# Reading a nanobody interface on an Lrp family regulator, mutation by mutation

Where a helix of the target runs out into a loop sits a glutamate, an acidic side chain beside a largely nonpolar stretch of alanines. What should a binder place against it, and against the surface around it?

The target is a DNA-binding transcriptional regulator of the Lrp family, from Rhizobiaceae, and the sequence shown may be one domain of it. The binder is a nanobody. Structures and rankings alike come from a prediction model; no experiment has checked them.

Target sequence: MKPIFVQLQCAPGKTYEVADALYATELISELYSTSGDYDLLLKIYVDSEEDIGKFINDHVASIPGIVRSLTTLTFRAF

Starting nanobody: EVQLVESGGGLVQAGGSLRLSCVASGISFSLKPMAWYRQPPGNERDWVATINKRGIRYADSVKGRFTVSRDNAKNTLYLQMNSLEPEDTATYYCWDPKNGIWGQGTLVTVSS

Co-folded model of the target and the binder:
């Protein structure tokens, strides 16, 4: 099972609320606050049978306070 | 198959109280994280409170006035709202983060 990474830009003052909501899903492997254009970086392992787009929409993108997201799929670990 | 249905909203005067219910079907609530959000008219949906295995957390704006509880036998999450103020006017939603499911909402209107 390979990880996917999601970067989130949060509305002003909403980063901790979004992080708490992400933890409440119990689906996030790692979660970090980051500098730059995005506020959060999260690592998720998604079952190979899952629709990744639907999974992200239902569990991540639907969380209020997210302005923008970028999902990065992975192909190979070195 | 999993549904969340909120109820208990209505019109209330400032200083009043309401108790909202969120009934789940298709799964058991027991020990699962659940949350309440609200969407004021013309605004974005805001976090109100979360209950999980570590306890209950509240938004600063409602702390001390709102109380979350659950009845696992009835598969129901409650939001007791006391000392209501006009700024509490919103559609209130329950959320099941693990299943990624929102309820349809229940409208609360607080008149001055």
């Amino acid at each position: 099972m390979k990880p996917i990474f999601v970067q989130l830009q949060c509305a002003p003052g909403k980063t901790y609320e979004v992080a708490d909501a992400l933890y409440a899903t119990e689906l996030i492997s790692e979660l970090y606050s980051t500098s730059g254009d995005y506020d959060l970086l999260l690592k998720i392992y998604v079952d190979s049978e899952e629709d990744i787009g639907k999974f992200i929409n239902d569990h991540v993108a639907s969380i209020p306070g997210i302005v923008r997201s970028l999902t990065t799929l992975t192909f190979r670990a070195f | 198959e999993v549904q969340l249905v909120e109820s208990g909203g209505g019109l209330v005067q400032a200083g009043g109280s309401l108790r909202l219910s969120c009934v789940a079907s298709g799964i058991s609530f027991s020990l699962k994280p659940m949350a309440w959000y609200r969407q004021p008219p013309g605004n974005e949906r805001d976090w109100v409170a979360t209950i999980n295995k570590r306890g209950i957390r509240y938004a600063d704006s409602v702390k001390g006035r709102f109380t979350v509880s659950r009845d696992n036998a009835k598969n129901t999450l409650y939001l007791q709202m006391n000392s209501l103020e006009p700024e509490d006017t919103a559609t209130y939603y329950c959320w099941d983060p693990k299943n990624g499911i929102w309820g349809q909402g229940t409208l609360v209107t607080v008149s001055s």

Binder numbering simply counts along the chain shown. The glutamate is the target's E26. In the starting model, binder K98 in CDR3 forms a salt bridge with it, and binder P33 in CDR1 rests against it and A24. Around this center, binder R57 in CDR2 pairs with target D20, W95 in CDR3 sits against A21 and I63, and P97 covers A24 and T25. The framework contributes too: D46 pairs with K14, W47 lies on E17, and Y37, R45 and W102 gather at P64. This design is the first reference.

## Round 1: N to F at position 52

N52 lies in CDR2 and has no steady contact with the target. What happens when this small polar side chain becomes a large aromatic one?

Result: The mutation ranks far worse, and the reference stays. The model gives no placement of F52 that can be trusted, so there are no new contacts to read. As N52 has no contact to lose, the old interface doesn't explain the drop.

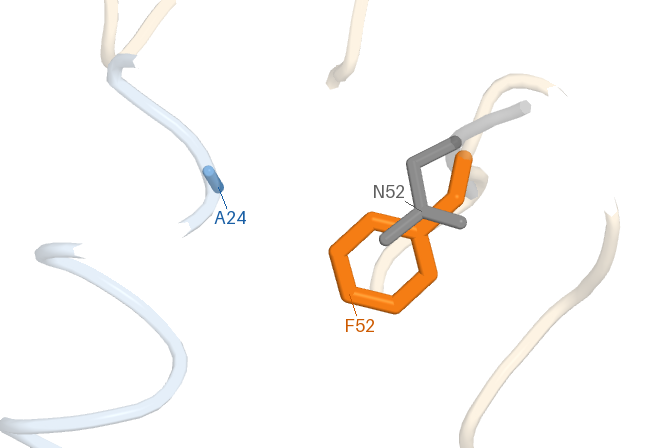
N to F at position 52, laid onto the earlier design's pose near target A24, with the old side chain gray, the new one orange and the target blue. Here and below, any dashes link polar atoms that lie close in one sampled model; some don't hold up in repeat predictions, and the text doesn't count them.

## Round 2: P to E at position 33, K to A at position 98, G to F at position 100

P33 touches target A24 and E26. K98 holds E26 by a salt bridge, while its backbone hydrogen-bonds to H59. G100, also in CDR3, only grazes D58 and H59. Can the site accept an acid, a small nonpolar residue and an aromatic ring at these places?

Result: The triple mutant is far inferior by the score, and the reference is unchanged. Its pose is too uncertain to show what replaces the old contacts. A likely contributor is charge, since the set removes a positive partner of E26 and adds a negative side chain nearby, but the three changes can't be separated.

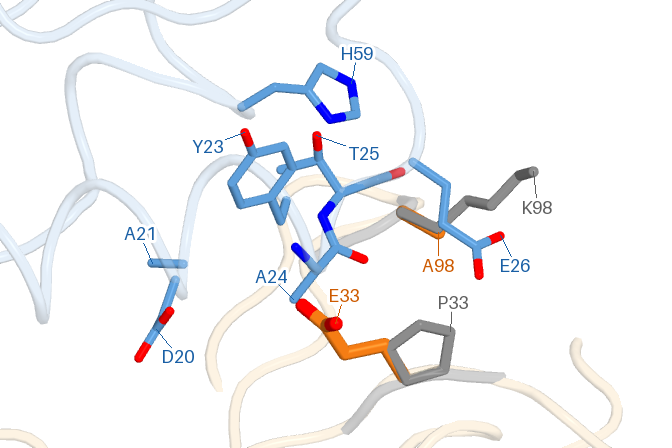
K to A at position 98 and P to E at position 33, laid onto the earlier design's pose, with target residues including A24, E26 and H59.

## Round 3: R to H at position 57, N to F at position 99, G to S at position 100

R57 forms a salt bridge with target D20. N99 has slight contact with H59, and G100 has slight contact with D58 and H59. Does a histidine serve in place of the arginine while the CDR3 tip gains a ring and a hydroxyl?

Result: Predicted affinity decreases by a large margin, so the reference carries on. No dependable arrangement emerges for the new side chains. Histidine is usually mostly neutral, which may weaken the pairing with D20, though the CDR3 changes could matter as much.

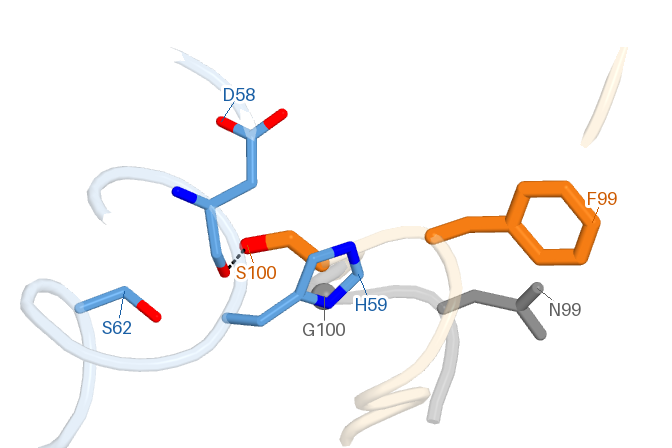
G to S at position 100 and N to F at position 99, with target D58, H59 and S62.

## Round 4: P to W at position 33, P to H at position 97, K to Y at position 98

P33 rests on target A24 and E26. P97 covers A24 and T25, and its backbone hydrogen-bonds to H59. K98 supplies the salt bridge to E26 and a backbone hydrogen bond to H59. Could larger, ring-bearing side chains do this work?

Result: The modelled interface deteriorates severely, and the reference is kept. The new contacts remain unresolved. Tyrosine brings size but no positive charge for E26, which probably hurts; the shares of W33 and H97 are unknown.

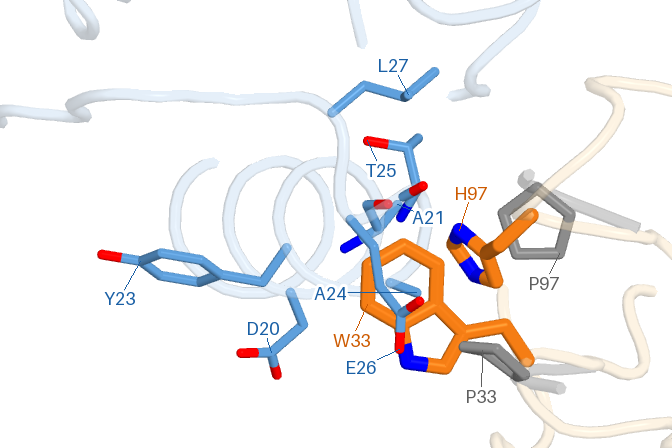
P to W at position 33 and P to H at position 97, laid onto the earlier design's pose, with target residues including A24, T25 and E26.

## Round 5: K to S at position 98

Here K98 changes alone. Its side chain pairs with target E26, and its backbone reaches H59. Is a short, neutral, polar side chain enough?

Result: This single mutation ranks far worse, and the reference remains in place. The model offers no reliable pose for S98. Serine carries no charge to pair with E26, the likeliest reason for the loss, and this time no other mutation shares the blame.

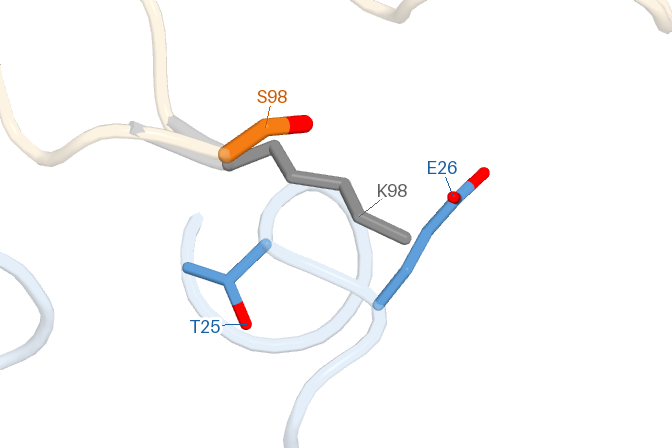
K to S at position 98, laid onto the earlier design's pose, with target T25 and E26.

## Round 6: K to N at position 53, K to H at position 98, G to R at position 100

K53 in CDR2 makes only light contact with target E26, while K98 forms a salt bridge with it. G100 sits lightly by D58 and H59. What if positive charge is reduced at 53 and 98 but added at 100?

Result: The combination is predicted to bind much more weakly, and the reference doesn't change. Its contacts can't be read with confidence. The swaps at 53 and 98 leave less positive charge facing E26, a plausible cause, but the trial doesn't isolate either one or the new arginine.

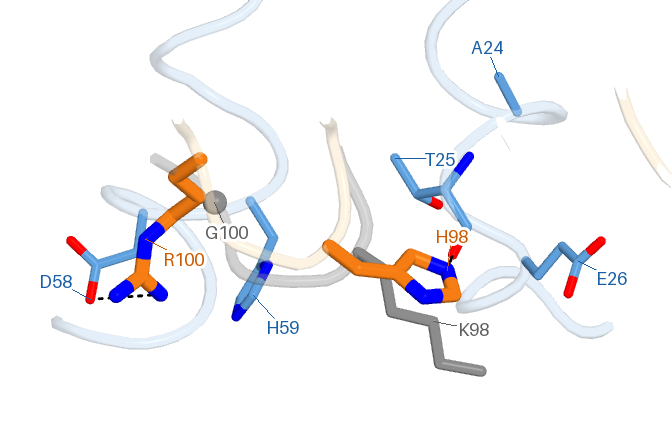
K to H at position 98 and G to R at position 100, with target residues including E26, D58 and H59.

## Round 7: F to L at position 29, P to N at position 33, K to R at position 98

F29 in CDR1 has no steady target contact. P33 lies against target A24 and E26, and K98 has its salt bridge to E26 and backbone hydrogen bond to H59. Does the site prefer a polar residue at 33 and a different positive one at 98?

Result: The triple mutant ranks better and becomes the new reference. N33's side chain hydrogen-bonds to the backbone of A24 and still touches that residue. R98 keeps the salt bridge and the backbone bond to H59, and adds contact with L27. L29 remains without a steady contact, and W102 loses its hydrogen bond to S62. Keeping the charge at 98 while gaining polar contact at 33 may explain the improvement, though credit can't be divided.

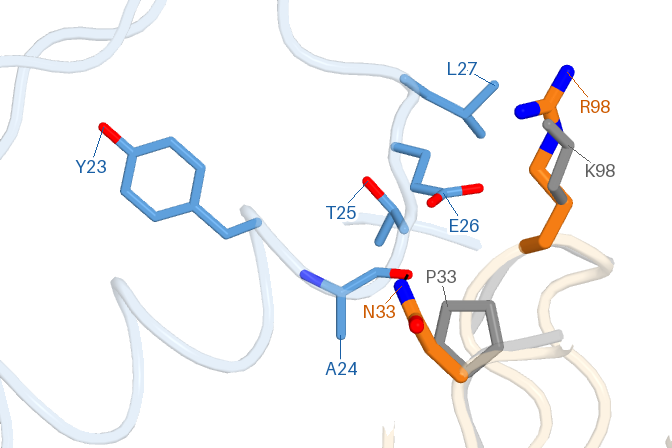
K to R at position 98 and P to N at position 33, with target residues including A24, E26 and L27.

## Round 8: R to K at position 57

R57 pairs with target D20. Lysine is also positively charged, so is it an equal substitute?

Result: It ranks far worse, and the reference holds. No trustworthy pose shows where K57 goes. Since the charge is retained, charge alone can't account for the loss; arginine's broader, flatter charged group may suit D20 better.

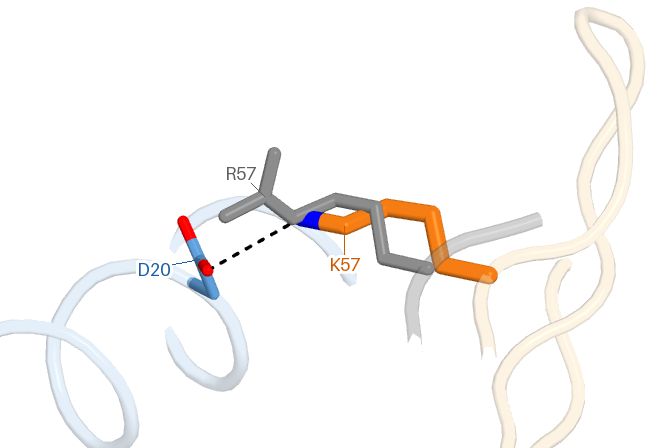
R to K at position 57, with target D20.

## Round 9: L to N at position 31

L31 in CDR1 has no steady contact with the target. Does exchanging this nonpolar side chain for a polar one change anything?

Result: Predicted affinity increases, and the mutant is the new reference. N31 has no steady target contact either, so the interface doesn't explain the gain. An effect within the binder itself is possible, but the contacts don't show one.

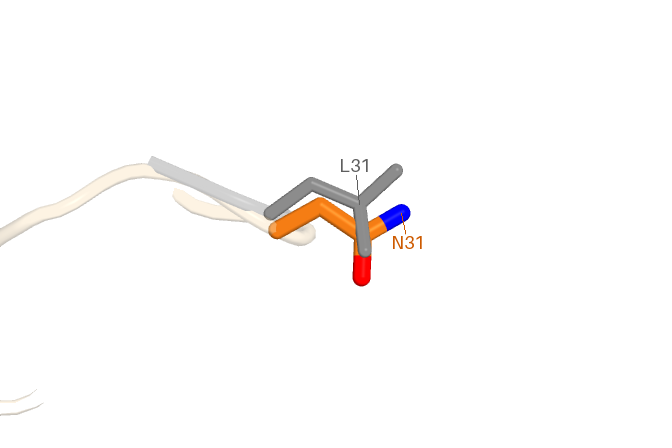
L to N at position 31, with no target residue close enough to be drawn.

## Round 10: N to F at position 52

This mutation returns on a changed background, with L29, N31, N33 and R98 now in the binder. N52 still has no steady target contact. Does the aromatic ring fare differently here?

Result: It is again far inferior by the score, and the reference stays as it is. The pose of F52 is unreliable. With no contact lost at N52 itself, the reason stays open.

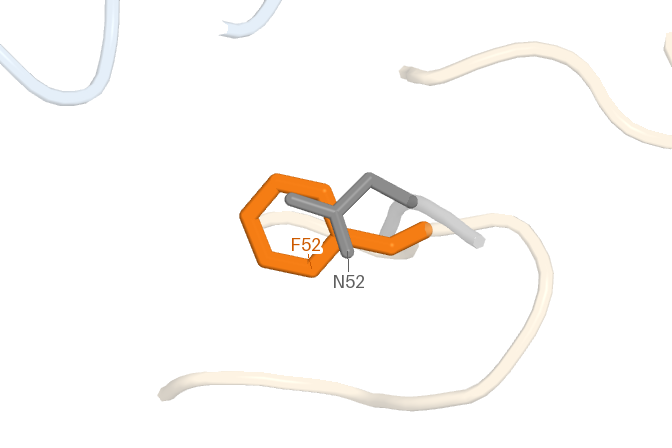
N to F at position 52, laid onto the earlier design's pose, with no target residue close enough to be drawn.

## Round 11: N to F at position 52, I to T at position 56, G to N at position 100

N52 and I56, both in CDR2, lack steady target contacts. G100 in CDR3 lies only lightly near target D58 and H59. What does F52 do when T56 and N100 accompany it?

Result: The modelled interface improves, and this triple mutant becomes the reference. F52 now rests against Y23 and A24, while N100's side chain hydrogen-bonds to the backbone of D58 and also touches that residue. T56 has no steady contact. R57 gains contact with D20 beyond its salt bridge, but N33 loses a hydrogen bond to E26 and R45 leaves P64. The new nonpolar and polar contacts may together outweigh these losses. F52 fails alone on the previous reference, so its value appears to depend on its companions, though which one matters is unresolved.

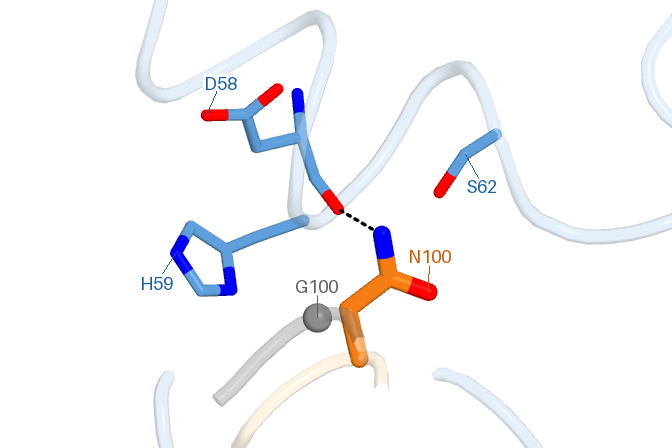
G to N at position 100, with target D58, H59 and S62.

## Round 12: R to H at position 57, W to Y at position 95, P to I at position 97

R57 touches and pairs with target D20. W95 sits against A21 and I63, and P97 against A24 and T25. Can three contact residues change together?

Result: The mutant ranks far worse, leaving the reference untouched. Nothing dependable can be said of the new contacts. Histidine's weaker positive character may again cost the pairing with D20, but the swaps at 95 and 97 are not tested separately.

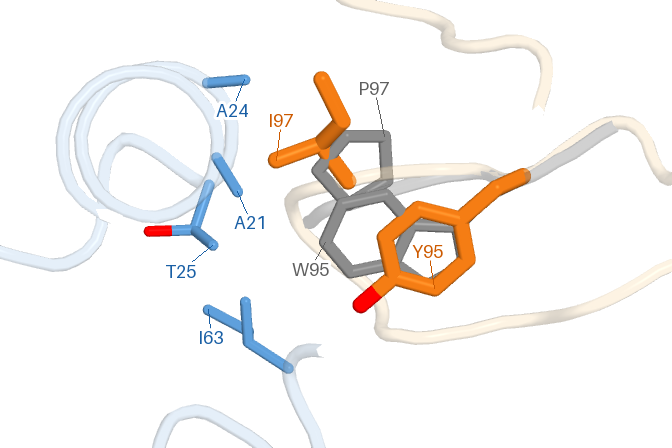
P to I at position 97 and W to Y at position 95, laid onto the earlier design's pose, with target A21, A24, T25 and I63.

## Round 13: F to Y at position 52, P to A at position 97, N to R at position 100

F52 lies on target Y23 and A24, and P97 on A24 and T25. N100 hydrogen-bonds to the backbone of D58. How does the site respond to an added hydroxyl, a smaller side chain and a long charged one?

Result: Predicted affinity falls sharply, and the reference is retained. The model leaves the new arrangement unsettled. Alanine offers less surface than proline for covering A24 and T25, which may contribute, but no single change can be blamed.

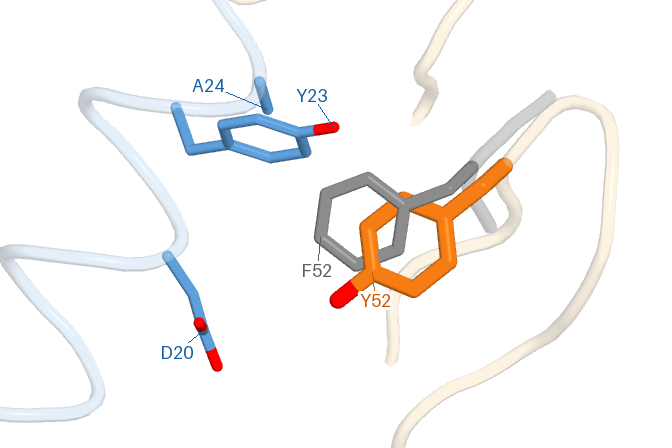
F to Y at position 52, laid onto the earlier design's pose, with target D20, Y23 and A24.

## Round 14: F to M at position 52, K to R at position 53, N to G at position 100

F52 touches target Y23 and A24. K53 now forms a salt bridge with E26, and N100 bonds to the backbone of D58. Are a flexible nonpolar chain, another positive residue and a bare glycine acceptable?

Result: This set is predicted to bind far more weakly, and the reference stands. Its pose is not reliable enough to list contacts. Glycine has no side chain with which to replace N100's hydrogen bond, a likely part of the loss, though M52 and R53 change at the same time.

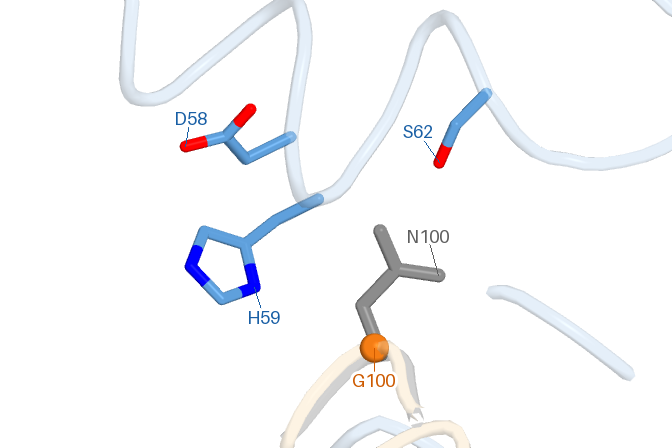
N to G at position 100, laid onto the earlier design's pose, with target D58, H59 and S62.

## Round 15: R to L at position 57

R57 both touches target D20 and forms a salt bridge with it. Can a nonpolar side chain hold this position?

Result: The mutation ranks far worse, and the reference remains. L57 has no dependable modelled placement. Leucine is uncharged and can't pair with D20, which probably explains much of the drop.

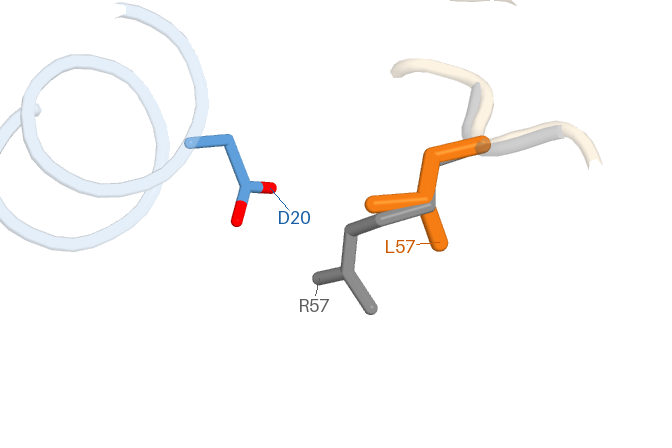
R to L at position 57, laid onto the earlier design's pose, with target D20.

## Round 16: N to Q at position 33, T to G at position 50, N to D at position 100

N33 hydrogen-bonds to the backbone of target A24 and touches that residue. T50 in CDR2 has slight contact with A24, and N100 bonds to the backbone of D58. Do a longer amide, a glycine and an acid preserve these links?

Result: The mutant is far inferior by the score, so the reference is not replaced. This pose can be read: Q33 still touches A24 but lacks the hydrogen bond, G50 has no steady contact, and D100 only skims D58 and H59. F52 leaves Y23 for D20, R57 loses its contact against D20 though not its salt bridge, and R45 returns to P64. Binder D46 also comes near E17, a like charge. The lost hydrogen bonds offer a reasonable explanation, but not a division of blame.

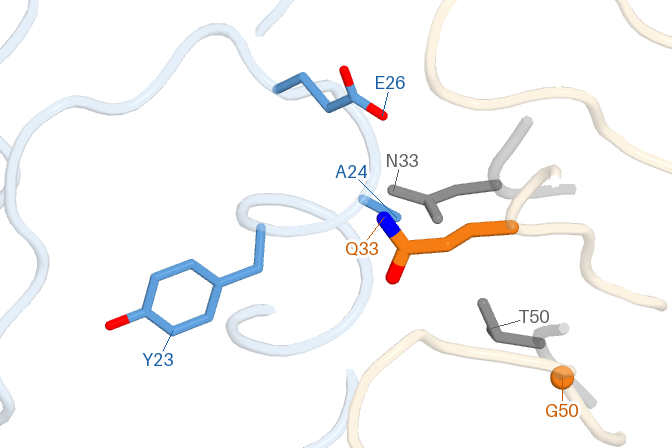
N to Q at position 33 and T to G at position 50, with target Y23, A24 and E26.

## Round 17: N to G at position 33, F to R at position 52, N to G at position 100

N33 and N100 hydrogen-bond to the backbones of target A24 and D58, respectively. F52 rests on Y23 and A24. What remains if both asparagines become glycine and the ring becomes a charged chain?

Result: The modelled interface deteriorates greatly, and the reference is unchanged. No credible set of new contacts appears. Both glycines lack the side chains that made those hydrogen bonds, a probable handicap, while the effect of R52 can't be separated.

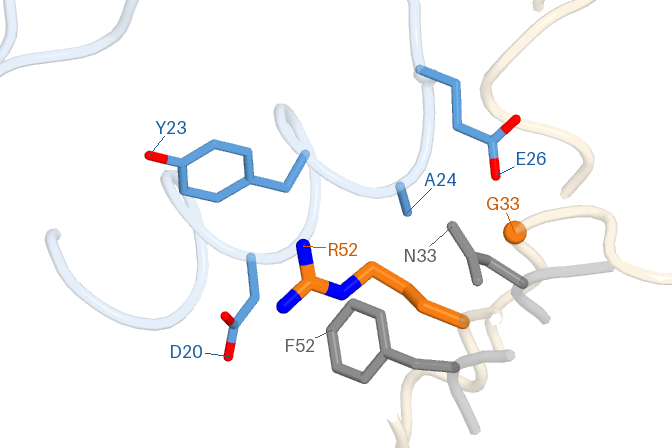
F to R at position 52 and N to G at position 33, with target D20, Y23, A24 and E26.

## Round 18: N to L at position 100

N100 hydrogen-bonds to the backbone of target D58 and touches the same residue. Does a nonpolar side chain of similar size do as well?

Result: Alone, this mutation ranks far worse, and the reference persists. The model can't place L100 with assurance. Leucine's side chain can't form a hydrogen bond, so losing the link to D58 is the likely cause.

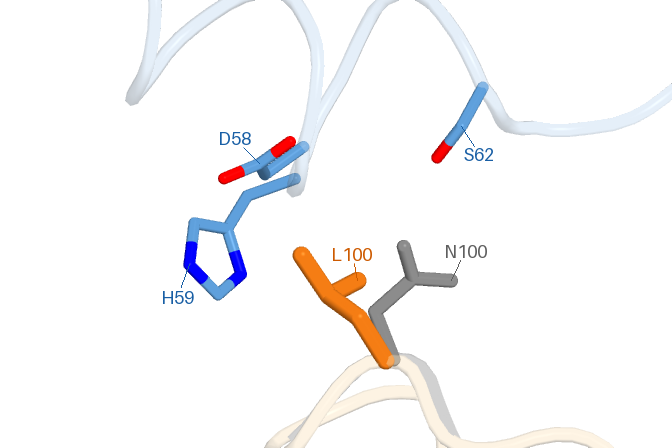
N to L at position 100, laid onto the earlier design's pose, with target D58, H59 and S62.

## Round 19: F to Y at position 52

F52 rests on target Y23 and A24. Tyrosine keeps the aromatic ring and adds a hydroxyl. Does that small difference matter?

Result: Predicted affinity drops by a large margin, and the reference keeps its place. Y52's pose is uncertain. The ring is retained, so the added polar group may be what this mostly nonpolar contact tolerates poorly.

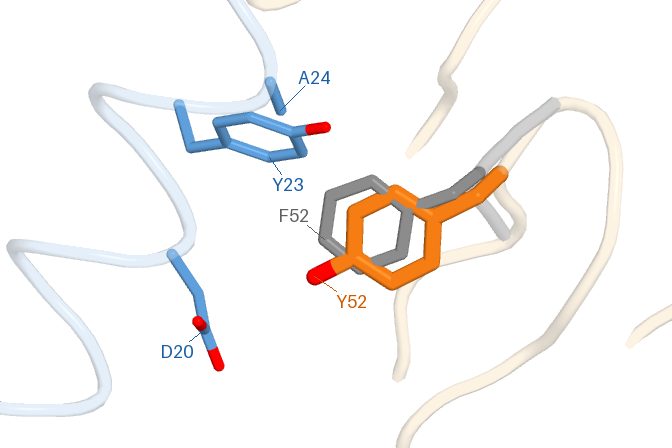
F to Y at position 52, laid onto the earlier design's pose, with target D20, Y23 and A24.

## Which design leads, and what does this target want?

The overall best is the triple mutant from round 11, which ranks far better than the starting design. Compared with the start, it carries L29, N31, N33, F52, T56, R98 and N100. Confidence in its predicted interface is moderate.

Final nanobody: EVQLVESGGGLVQAGGSLRLSCVASGISLSNKNMAWYRQPPGNERDWVATIFKRGTRYADSVKGRFTVSRDNAKNTLYLQMNSLEPEDTATYYCWDPRNNIWGQGTLVTVSS

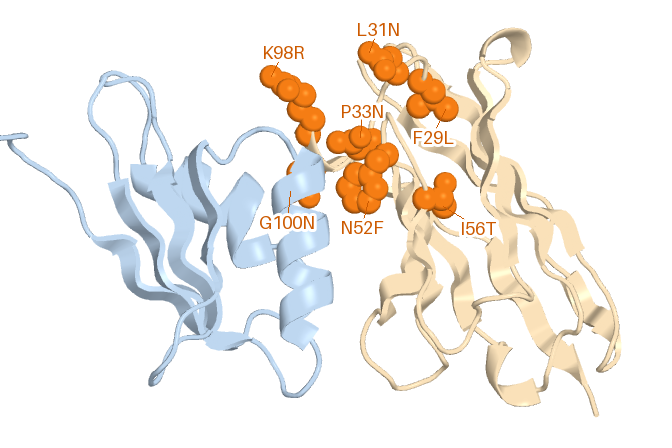
The whole final complex, with the target pale blue, the binder pale orange and the side chains that differ from the start shown as orange spheres.

The predictions favor positive charge opposite the target's acids. At binder position 98, lysine and arginine both pair with E26, and arginine belongs to the better design. Serine fails alone, while alanine, tyrosine and histidine fail in combinations. K53 adds a second salt bridge to E26 in the final model. Position 57 is stricter: arginine suits D20, while lysine and leucine each fail alone, and histidine fails in two combinations.

Polar side chains of the right size are favored at 33 and 100. Asparagine reaches the backbone of A24 from position 33 and that of D58 from position 100. Leucine at 100 fails by itself; the other replacements tried at these two positions fail in company, so their individual costs are less certain.

Position 52 favors phenylalanine against Y23 and A24, but only in the right setting. It fails alone on two earlier backgrounds and succeeds alongside T56 and N100. Once it is in place, even tyrosine is a large step down.

W95 against A21 and I63, and P97 against A24 and T25, also look worth keeping, although their replacements are tried only in groups. Y37 and W102 at P64, and W47 at E17, complete the modelled interface but are never varied, so their importance remains untested. The gain from N31 comes without a target contact, a reminder that contacts don't explain every prediction.

For a new binder to this site, the predictions advise against neutral side chains opposite E26 or D20, against giving up the hydrogen bond to D58, and against judging a bulky CDR2 residue apart from its neighbors.